# An antibody Fv against a cyanobacterial DUF433 protein, change by change

An arginine on a loop of the target, a DUF433 domain-containing protein from Cyanobacteriota, met both chains of the starting antibody Fv. Its charge, long side chain and backbone each offered a different kind of contact.

Target sequence: MTIAELRTQLLALTPAEKAEAIQTLIQTLDNGSLGITKTPGVCGGDACIANTRIPLWSVINYRRLGAGDRMILEAFPYLTAADLVNVWAYAEAHPEEIERAIQENEEIMQGDEED

Starting design: VH: EVQLVQSGAEVKKPGASVKVSCKASGYFFKFHPMYWVRQAPGQGLEWIGEIFPRSGETNFNEKFKSRATLTVDTSTSTAYLELSSLRSEDTAVYYCARGWGAGYWGQGTLVTVSS VL: DIQMTQSPSSLSASVGDRVTITCKASQNVYRSLAWFQQKPGKAPKGLIYSYSNLYSGVPSRFSGSGSGTDFTLTISSLQPEDFATYYCQQDLSVPVTFGQGTKVEIK

Predicted complex (target, then binder):
Amino acid sequence: MTIAELRTQLLALTPAEKAEAIQTLIQTLDNGSLGITKTPGVCGGDACIANTRIPLWSVINYRRLGAGDRMILEAFPYLTAADLVNVWAYAEAHPEEIERAIQENEEIMQGDEED
Amino acid sequence: EVQLVQSGAEVKKPGASVKVSCKASGYFFKFHPMYWVRQAPGQGLEWIGEIFPRSGETNFNEKFKSRATLTVDTSTSTAYLELSSLRSEDTAVYYCARGWGAGYWGQGTLVTVSS
Amino acid sequence: DIQMTQSPSSLSASVGDRVTITCKASQNVYRSLAWFQQKPGKAPKGLIYSYSNLYSGVPSRFSGSGSGTDFTLTISSLQPEDFATYYCQQDLSVPVTFGQGTKVEIK
Repeated sequence: MTIAELRTQLLALTPAEKAEAIQTLIQTLDNGSLGITKTPGVCGGDACIANTRIPLWSVINYRRLGAGDRMILEAFPYLTAADLVNVWAYAEAHPEEIERAIQENEEIMQGDEED
Repeated sequence: EVQLVQSGAEVKKPGASVKVSCKASGYFFKFHPMYWVRQAPGQGLEWIGEIFPRSGETNFNEKFKSRATLTVDTSTSTAYLELSSLRSEDTAVYYCARGWGAGYWGQGTLVTVSS
Repeated sequence: DIQMTQSPSSLSASVGDRVTITCKASQNVYRSLAWFQQKPGKAPKGLIYSYSNLYSGVPSRFSGSGSGTDFTLTISSLQPEDFATYYCQQDLSVPVTFGQGTKVEIK
């Protein structure tokens, strides 16, 4: 089920049903972690886009090299614009975590670019 | 344009090893896993494993884990599959493919194992 | 491991026919479902990613649908160049797995 299909169903709920759904979703959310998961054994436990095994650092590295959203979405066919919004929100909410992950993966990249 | 160009066909005797190369171009080689897939004559597709070029981390189909080695040379954007202790059932076309739904495959490398 | 089961394993159809191939996953694969076309002697070629999106250059007669565990590839009007074997693939979890393939023969 896509988020667009789910949106249609959510909008059809009664006001009481909407309130219950919102409360349930709020209880499961971590601030800035919407659509992002960390699972032992997947991406070494790094933050990934939910229900994929695509790590955030790979997407963010594209951004840091100057790629726009269109180029990123072409490089990662499984991702949507909504996924990118979630990635940026997570990075803003967890800057130290993301910076560590990028530093661990960037030493080779920075060397290549300097060549 | 993304291109994956593989090394040429190989003929091997049982017990030998084979090393197949896959040279990538047209994308950031370090940010995407490379899959290796094989296809025996008249058979379906079988995933051997994957390598993440930046870290060197690998995941394998358990069937191949003891005999397959995946490596990369990031300076030439080339991935390698080495399969040891070859048997006649290893006769197949071996493909590299860029992972995460990208839809880009190498042209294939026929490996024939016969006495 | 996620098992991928295609049906049918082969079919024969005439030019202009509507062809439907199904793929069942043993558990939810979400968006990590792709379809590939392979002609004899050639590498597989991407048709569908995220179960319903066409790769660039793929004719509009191909479409994908489904969700969760049940997925369908449809060719709305079969053409002579569509003689091929079709595979579904999940890459949500390792090991990456393929359906066993569906061979489409043109009468």

All structures and binding changes here were computed, not measured in the lab. Numbering is sequential along each chain; residues marked heavy or light belong to the binder.

At the start, target Arg53 formed a salt bridge with heavy Glu50 and a hydrogen bond with heavy Tyr35, while heavy Trp100 lay against it. Aromatic residues of CDR-H1 gathered around target Tyr62, CDR-H2 reached target Trp57 and Asn105, and the light chain covered target Asn51 and Tyr78. Each mutant was built on the best design so far, called the working design, and its changes were carried forward only if the prediction improved.

## Mutant 1

With heavy Tyr35→Ile and light Ser50→Gly, the binder's affinity was predicted to fall. Isoleucine has no hydroxyl, so the hydrogen bond to target Arg53 disappeared. Light position 50 remained marginal, while light Asp91 traded its hydrogen bond to target Tyr78 for a salt bridge with Arg53. The lost hydrogen bonds were a plausible cost, though neither change was tested alone.

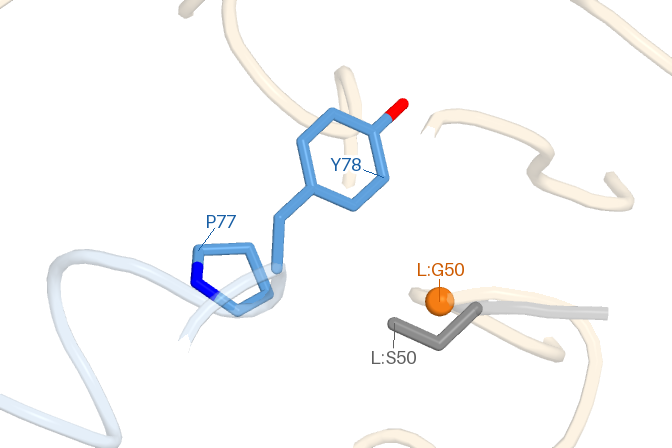
Light Ser50→Gly beside target Pro77 and Tyr78, with the old side chain gray, the new one orange and target residues blue. The close-ups each come from a single predicted structure, whose polar contacts are dashed; a bond that most other predictions lack is treated as absent in the text.

## Mutant 2

In summary, heavy Lys30→Leu, heavy Gly101→Lys and light Leu92→Ile were a large predicted setback. Previously, heavy Lys30 had grazed target Met109, heavy Gly101 had skirted target Pro77 and Tyr78, and light Leu92 had rested against target Asn51. The mutant could not be placed reliably on the target, so no new contacts could explain the result.

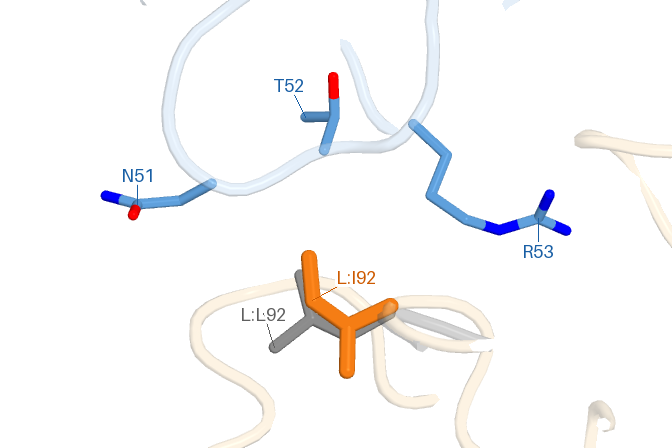
Light Leu92→Ile with target Asn51, Thr52 and Arg53.

## Mutant 3

The verdict on light Ser32→Asn with light Tyr51→Ser was that modelled binding worsened. Light Asn32 hydrogen-bonded to the backbone of target Asn51 but gave up serine's packing against target Tyr78. Light position 51 had no stable contact before or after. Nearby, light Arg31 lost its packing against target Thr52 and Tyr78, and light Asp91 again switched from Tyr78 to Arg53, suggesting disturbed light-chain loops.

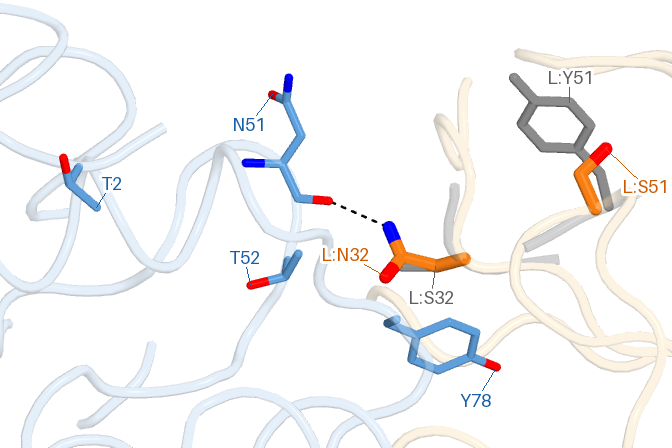
Light Ser32→Asn and Tyr51→Ser with target Asn51, Thr52 and Tyr78.

## Mutant 4

Carrying light Tyr30→Asn, Arg31→Lys and Tyr49→Phe, the binder was expected to lose a great deal of affinity. Light Asn30 still met target Asn51, adding a hydrogen bond, and light Phe49 still covered target Pro77. Light Lys31, however, lost arginine's salt bridge to target Asp83, its bond to the Tyr78 backbone and its packing against Thr52 and Tyr78. Light Asp91 also lost its bond to Tyr78. Lysine kept the charge but probably could not replace arginine's flat group of several hydrogen-bond donors.

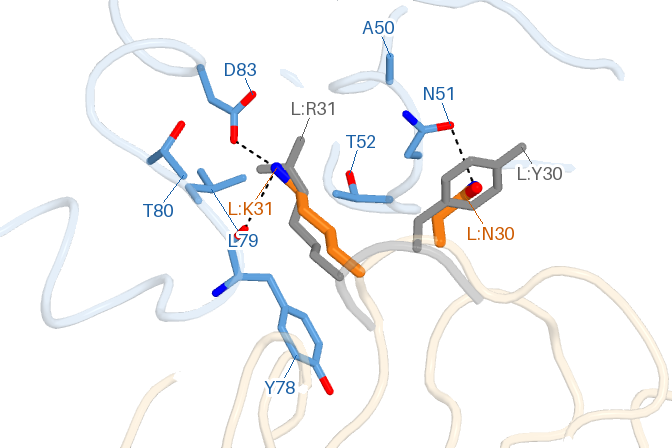
Light Arg31→Lys and Tyr30→Asn with target Asn51, Thr52, Tyr78 and Asp83.

## Mutant 5

Light Ser32→Asn alone amounted to a predicted improvement. The longer amide side chain reached the backbone of target Asn51 and this time kept the packing against target Tyr78, apparently adding a hydrogen bond at little cost. The comparison implicated light Tyr51→Ser in mutant 3, perhaps because that tyrosine supported neighbouring loops. Light Asn32 joined the working design.

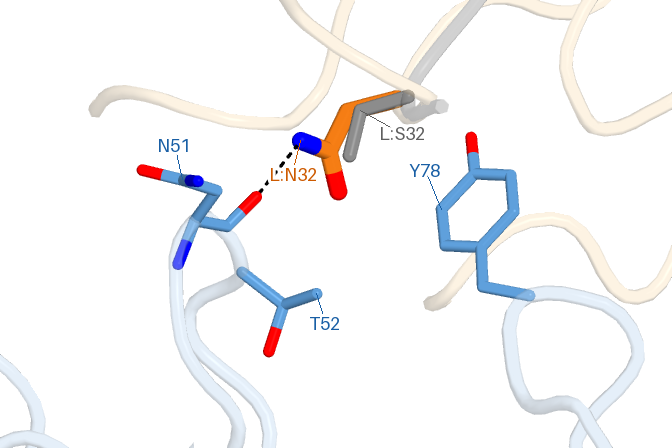
Light Ser32→Asn with target Asn51, Thr52 and Tyr78.

## Mutant 6

For heavy Arg54→Trp, heavy Arg98→Tyr and light Asn32→Gln, the computed verdict was weaker binding. Heavy Trp54 lay against target Trp57, Asn105 and Met109 but forfeited the salt bridge to Glu106. Heavy Tyr98 lost the bond to the backbone of target Ala75, and light Gln32 lost that to target Asn51. Packing around heavy Phe28 also shifted. The new packing seemingly did not repay three lost polar interactions.

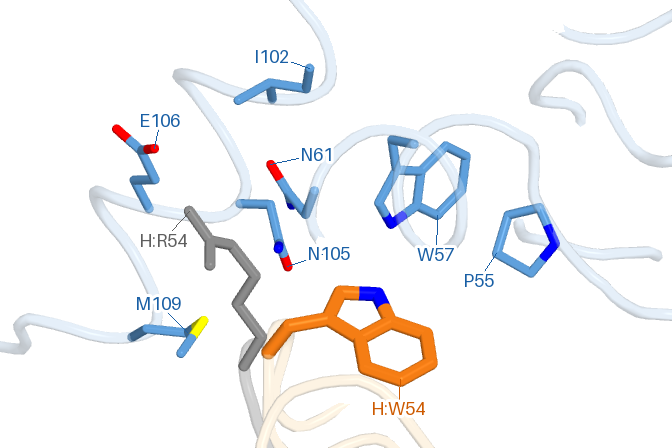
Heavy Arg54→Trp with target Trp57, Asn105, Glu106 and Met109.

## Mutant 7

With heavy Glu50→Pro, light Arg31→Leu and light Leu33→Tyr, affinity was predicted to drop. Two salt bridges vanished, from heavy Glu50 to target Arg53 and from light Arg31 to target Asp83. Light Tyr33, like leucine, only brushed target Tyr78, and light Asp91 lost both its hydrogen bonds. Removing the partners of two target charges was the likeliest cause.

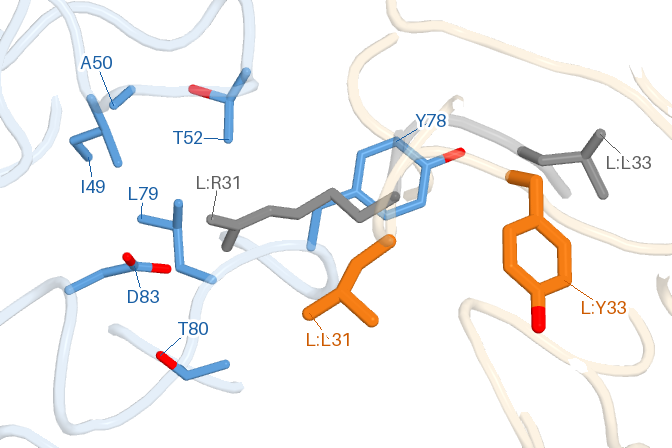
Light Arg31→Leu and Leu33→Tyr with target Thr52, Tyr78, Thr80 and Asp83.

## Mutant 8

Heavy Arg54→Lys was, in short, a neutral change in the prediction. Lysine kept the salt bridge to target Glu106 and the packing against Asn105 and Glu106, losing only the contact with Trp57. Either positive side chain seemed adequate here, and the working design kept arginine.

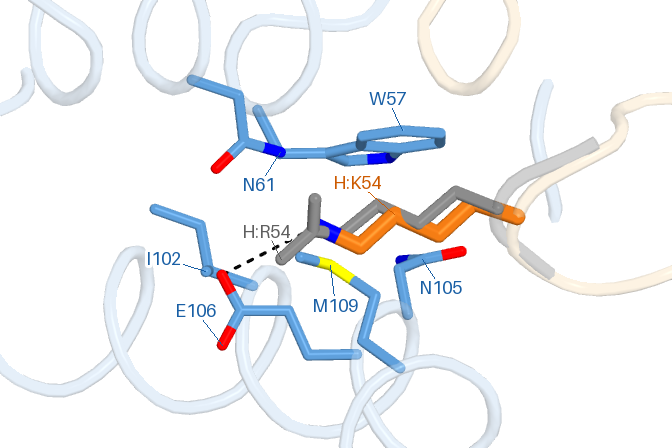
Heavy Arg54→Lys with target Trp57, Asn105 and Glu106.

## Mutant 9

The verdict on heavy Arg54→Tyr with light Leu33→Phe was that predicted binding improved. Heavy Tyr54 preserved the packing against target Trp57, Asn105 and Glu106, and replaced the salt bridge with hydrogen bonds to Glu106 and the Ile102 backbone. A ring tipped with a hydroxyl plausibly suited this partly aromatic, partly polar patch. Light Phe33 bonded through its backbone to target Tyr78, which leucine had only grazed. Either change could have helped, and both were kept.

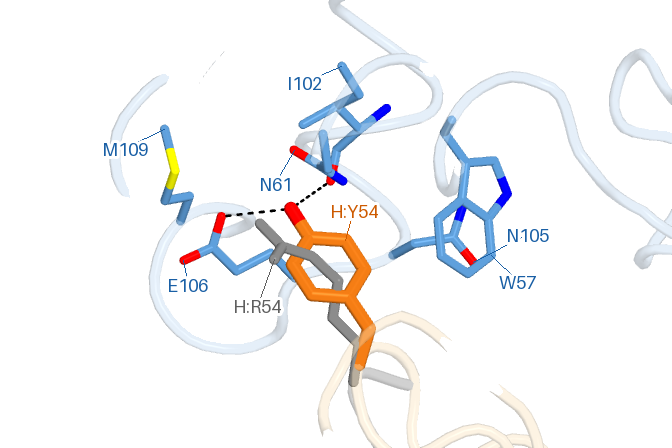
Heavy Arg54→Tyr with target Trp57, Ile102, Asn105 and Glu106.

## Mutant 10

Given heavy Phe52→Met, Ser55→Asn and Ala102→Ser, the binder's affinity was expected to rise. Flexible heavy Met52 settled against target Trp57, whereas phenylalanine had made no lasting contact. Heavy Asn55 added a hydrogen bond to the existing packing against target Asn105, and heavy Tyr54 gained one to target Asn61. Heavy position 102 still only skimmed target Pro77. The contacts pointed to a closer CDR-H2 fit without singling out one change, and all three entered the working design.

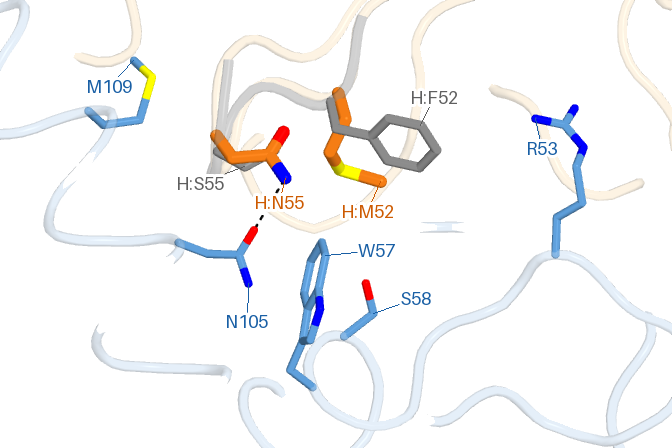
Heavy Ser55→Asn and Phe52→Met with target Trp57 and Asn105.

## Mutant 11

Light Val94→Ile came out as a neutral change in modelled binding. One extra carbon turned a glancing contact with target Arg53 into packing, which perhaps added little around an arginine already well surrounded. Valine stayed.

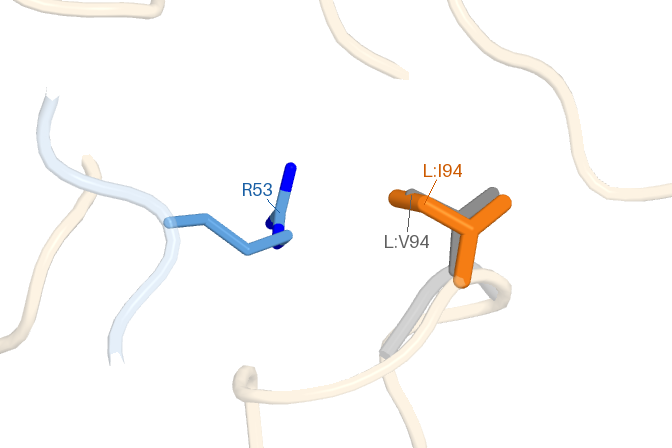
Light Val94→Ile with target Arg53.

## Mutant 12

For light Gln89→Ile, the computed verdict was steady binding. Glutamine's faint contact with target Tyr78 disappeared, as did the packing of heavy Trp100 against that ring, while the heavy Phe28 backbone gained a hydrogen bond to target Tyr62. These shifts may have cancelled, and the change was not kept.

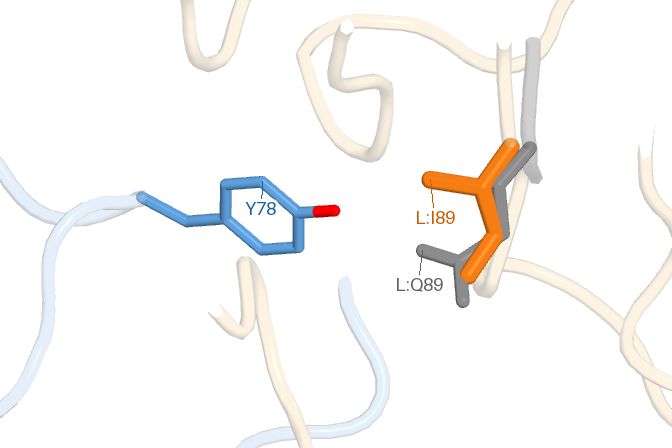
Light Gln89→Ile with target Tyr78.

## Mutant 13

With heavy Ser102→Arg, affinity was predicted to fall. Arginine pressed against target Pro77, which serine had scarcely reached, so the contacts did not explain the loss. One possibility was the cost of confining a long, charged side chain without a salt bridge to compensate. Serine stayed.

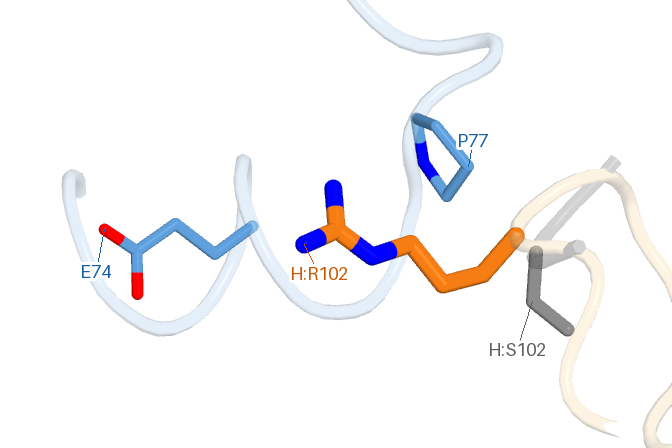
Heavy Ser102→Arg with target Glu74 and Pro77.

## Mutant 14

Taken together, heavy Tyr54→Trp, light Tyr30→Gln and light Val94→Ala were a predicted setback. Heavy Trp54 still touched target Trp57 and Asn105 but lost the hydrogen bonds to Asn61 and Glu106, and heavy Phe31, Met52 and Trp100 each lost some packing. The two light positions kept much the same contacts. As in mutant 6, tryptophan may have been a poor fit, bringing bulk without a bond to target Glu106.

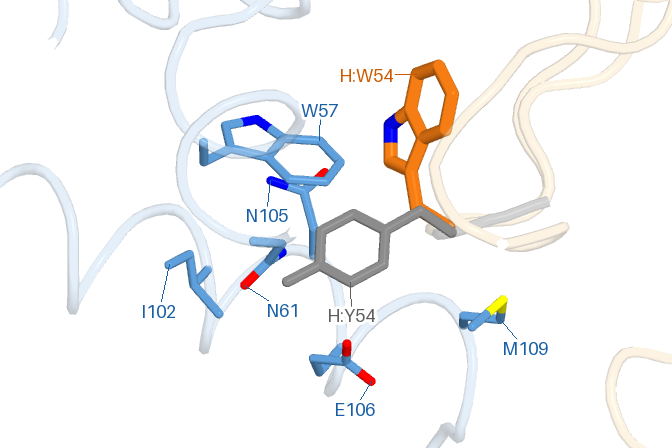
Heavy Tyr54→Trp with target Trp57, Asn61, Asn105 and Glu106.

## Mutant 15

The verdict on heavy Tyr54→Arg, heavy Glu57→Met and light Asn32→Ile was that modelled binding worsened. Heavy Arg54 recovered its salt bridge to target Glu106 but lacked tyrosine's bond to Asn61. Heavy position 57 remained peripheral, near target Gly44. Light Ile32 lay against target Thr52 and Tyr78, where light Arg31 lost its packing, and could not bond to the Asn51 backbone. The missing hydrogen bonds probably contributed.

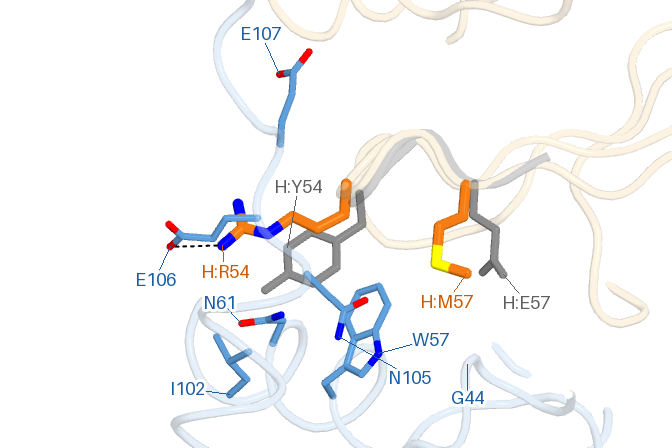
Heavy Tyr54→Arg and Glu57→Met with target Gly44, Trp57, Asn61 and Glu106.

## Mutant 16

Carrying heavy Arg98→Lys, heavy Gly101→Ser and light Tyr30→Trp, the binder was expected to hold its affinity steady. Heavy Lys98 preserved the bond to the backbone of target Ala75, and light Trp30 still covered target Asn51. Heavy Ser101 gained packing and a hydrogen bond with target Tyr78, yet the added contacts brought no clear net benefit. None of the three was kept.

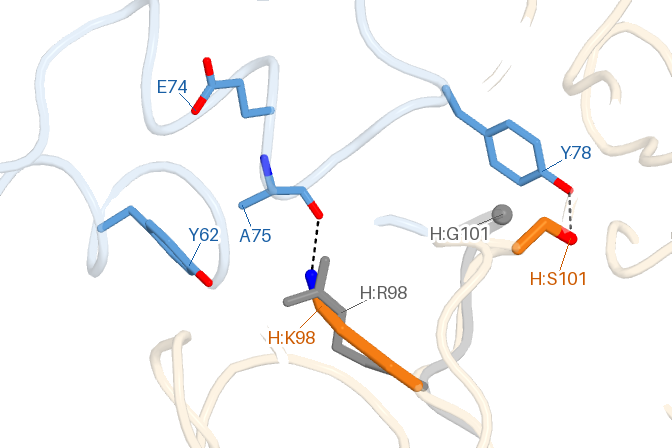
Heavy Gly101→Ser and Arg98→Lys with target Ala75 and Tyr78.

## The final design

Mutant 10 was the best overall, with predicted binding far better than at the start. It carried heavy Phe52→Met, Arg54→Tyr, Ser55→Asn and Ala102→Ser, together with light Ser32→Asn and Leu33→Phe.

Final design: VH: EVQLVQSGAEVKKPGASVKVSCKASGYFFKFHPMYWVRQAPGQGLEWIGEIMPYNGETNFNEKFKSRATLTVDTSTSTAYLELSSLRSEDTAVYYCARGWGSGYWGQGTLVTVSS VL: DIQMTQSPSSLSASVGDRVTITCKASQNVYRNFAWFQQKPGKAPKGLIYSYSNLYSGVPSRFSGSGSGTDFTLTISSLQPEDFATYYCQQDLSVPVTFGQGTKVEIK

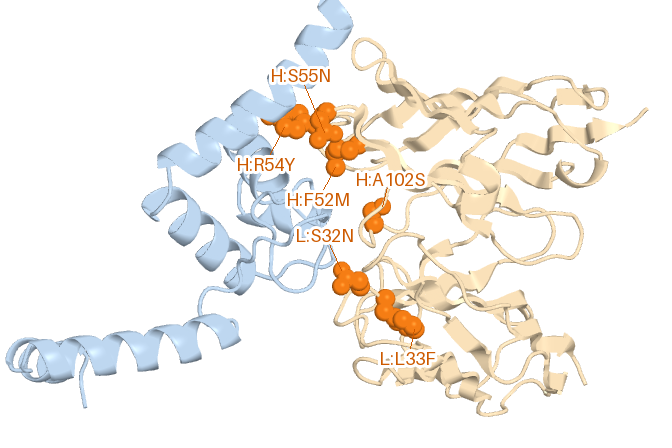
The final complex, with the target pale blue, the binder pale orange and side chains that differ from the start as orange spheres.

## What this target wanted from a binder

The predictions favored an aromatic core bordered by well-placed polar groups. Heavy Phe28, Phe31 and His32 surrounded target Tyr62, and heavy Trp100 spanned target Arg53, Pro55 and Phe76, although none of these four was varied. Target Arg53 appeared best served by an acid at heavy 50 and a hydroxyl-bearing ring at heavy 35.

Around target Asn51, Tyr78 and Asp83, the predictions favored arginine at light 31, asparagine at light 32 and a light Asp91 bonded to Tyr78, with phenylalanine at light 33 possibly helping. Only the asparagine improved the design as a lone change. Facing target Trp57, Asn105 and Glu106, they favored a combination of flexible, nonpolar methionine at heavy 52, tyrosine at heavy 54 and an amide at heavy 55.

They disfavored arginine at heavy 102, and mutants that traded polar bonds for bulk, put tryptophan at heavy 54, or replaced light Arg31 or light Tyr51. Extra packing alone did not raise predicted affinity; every improvement added hydrogen bonds while preserving the packing already there.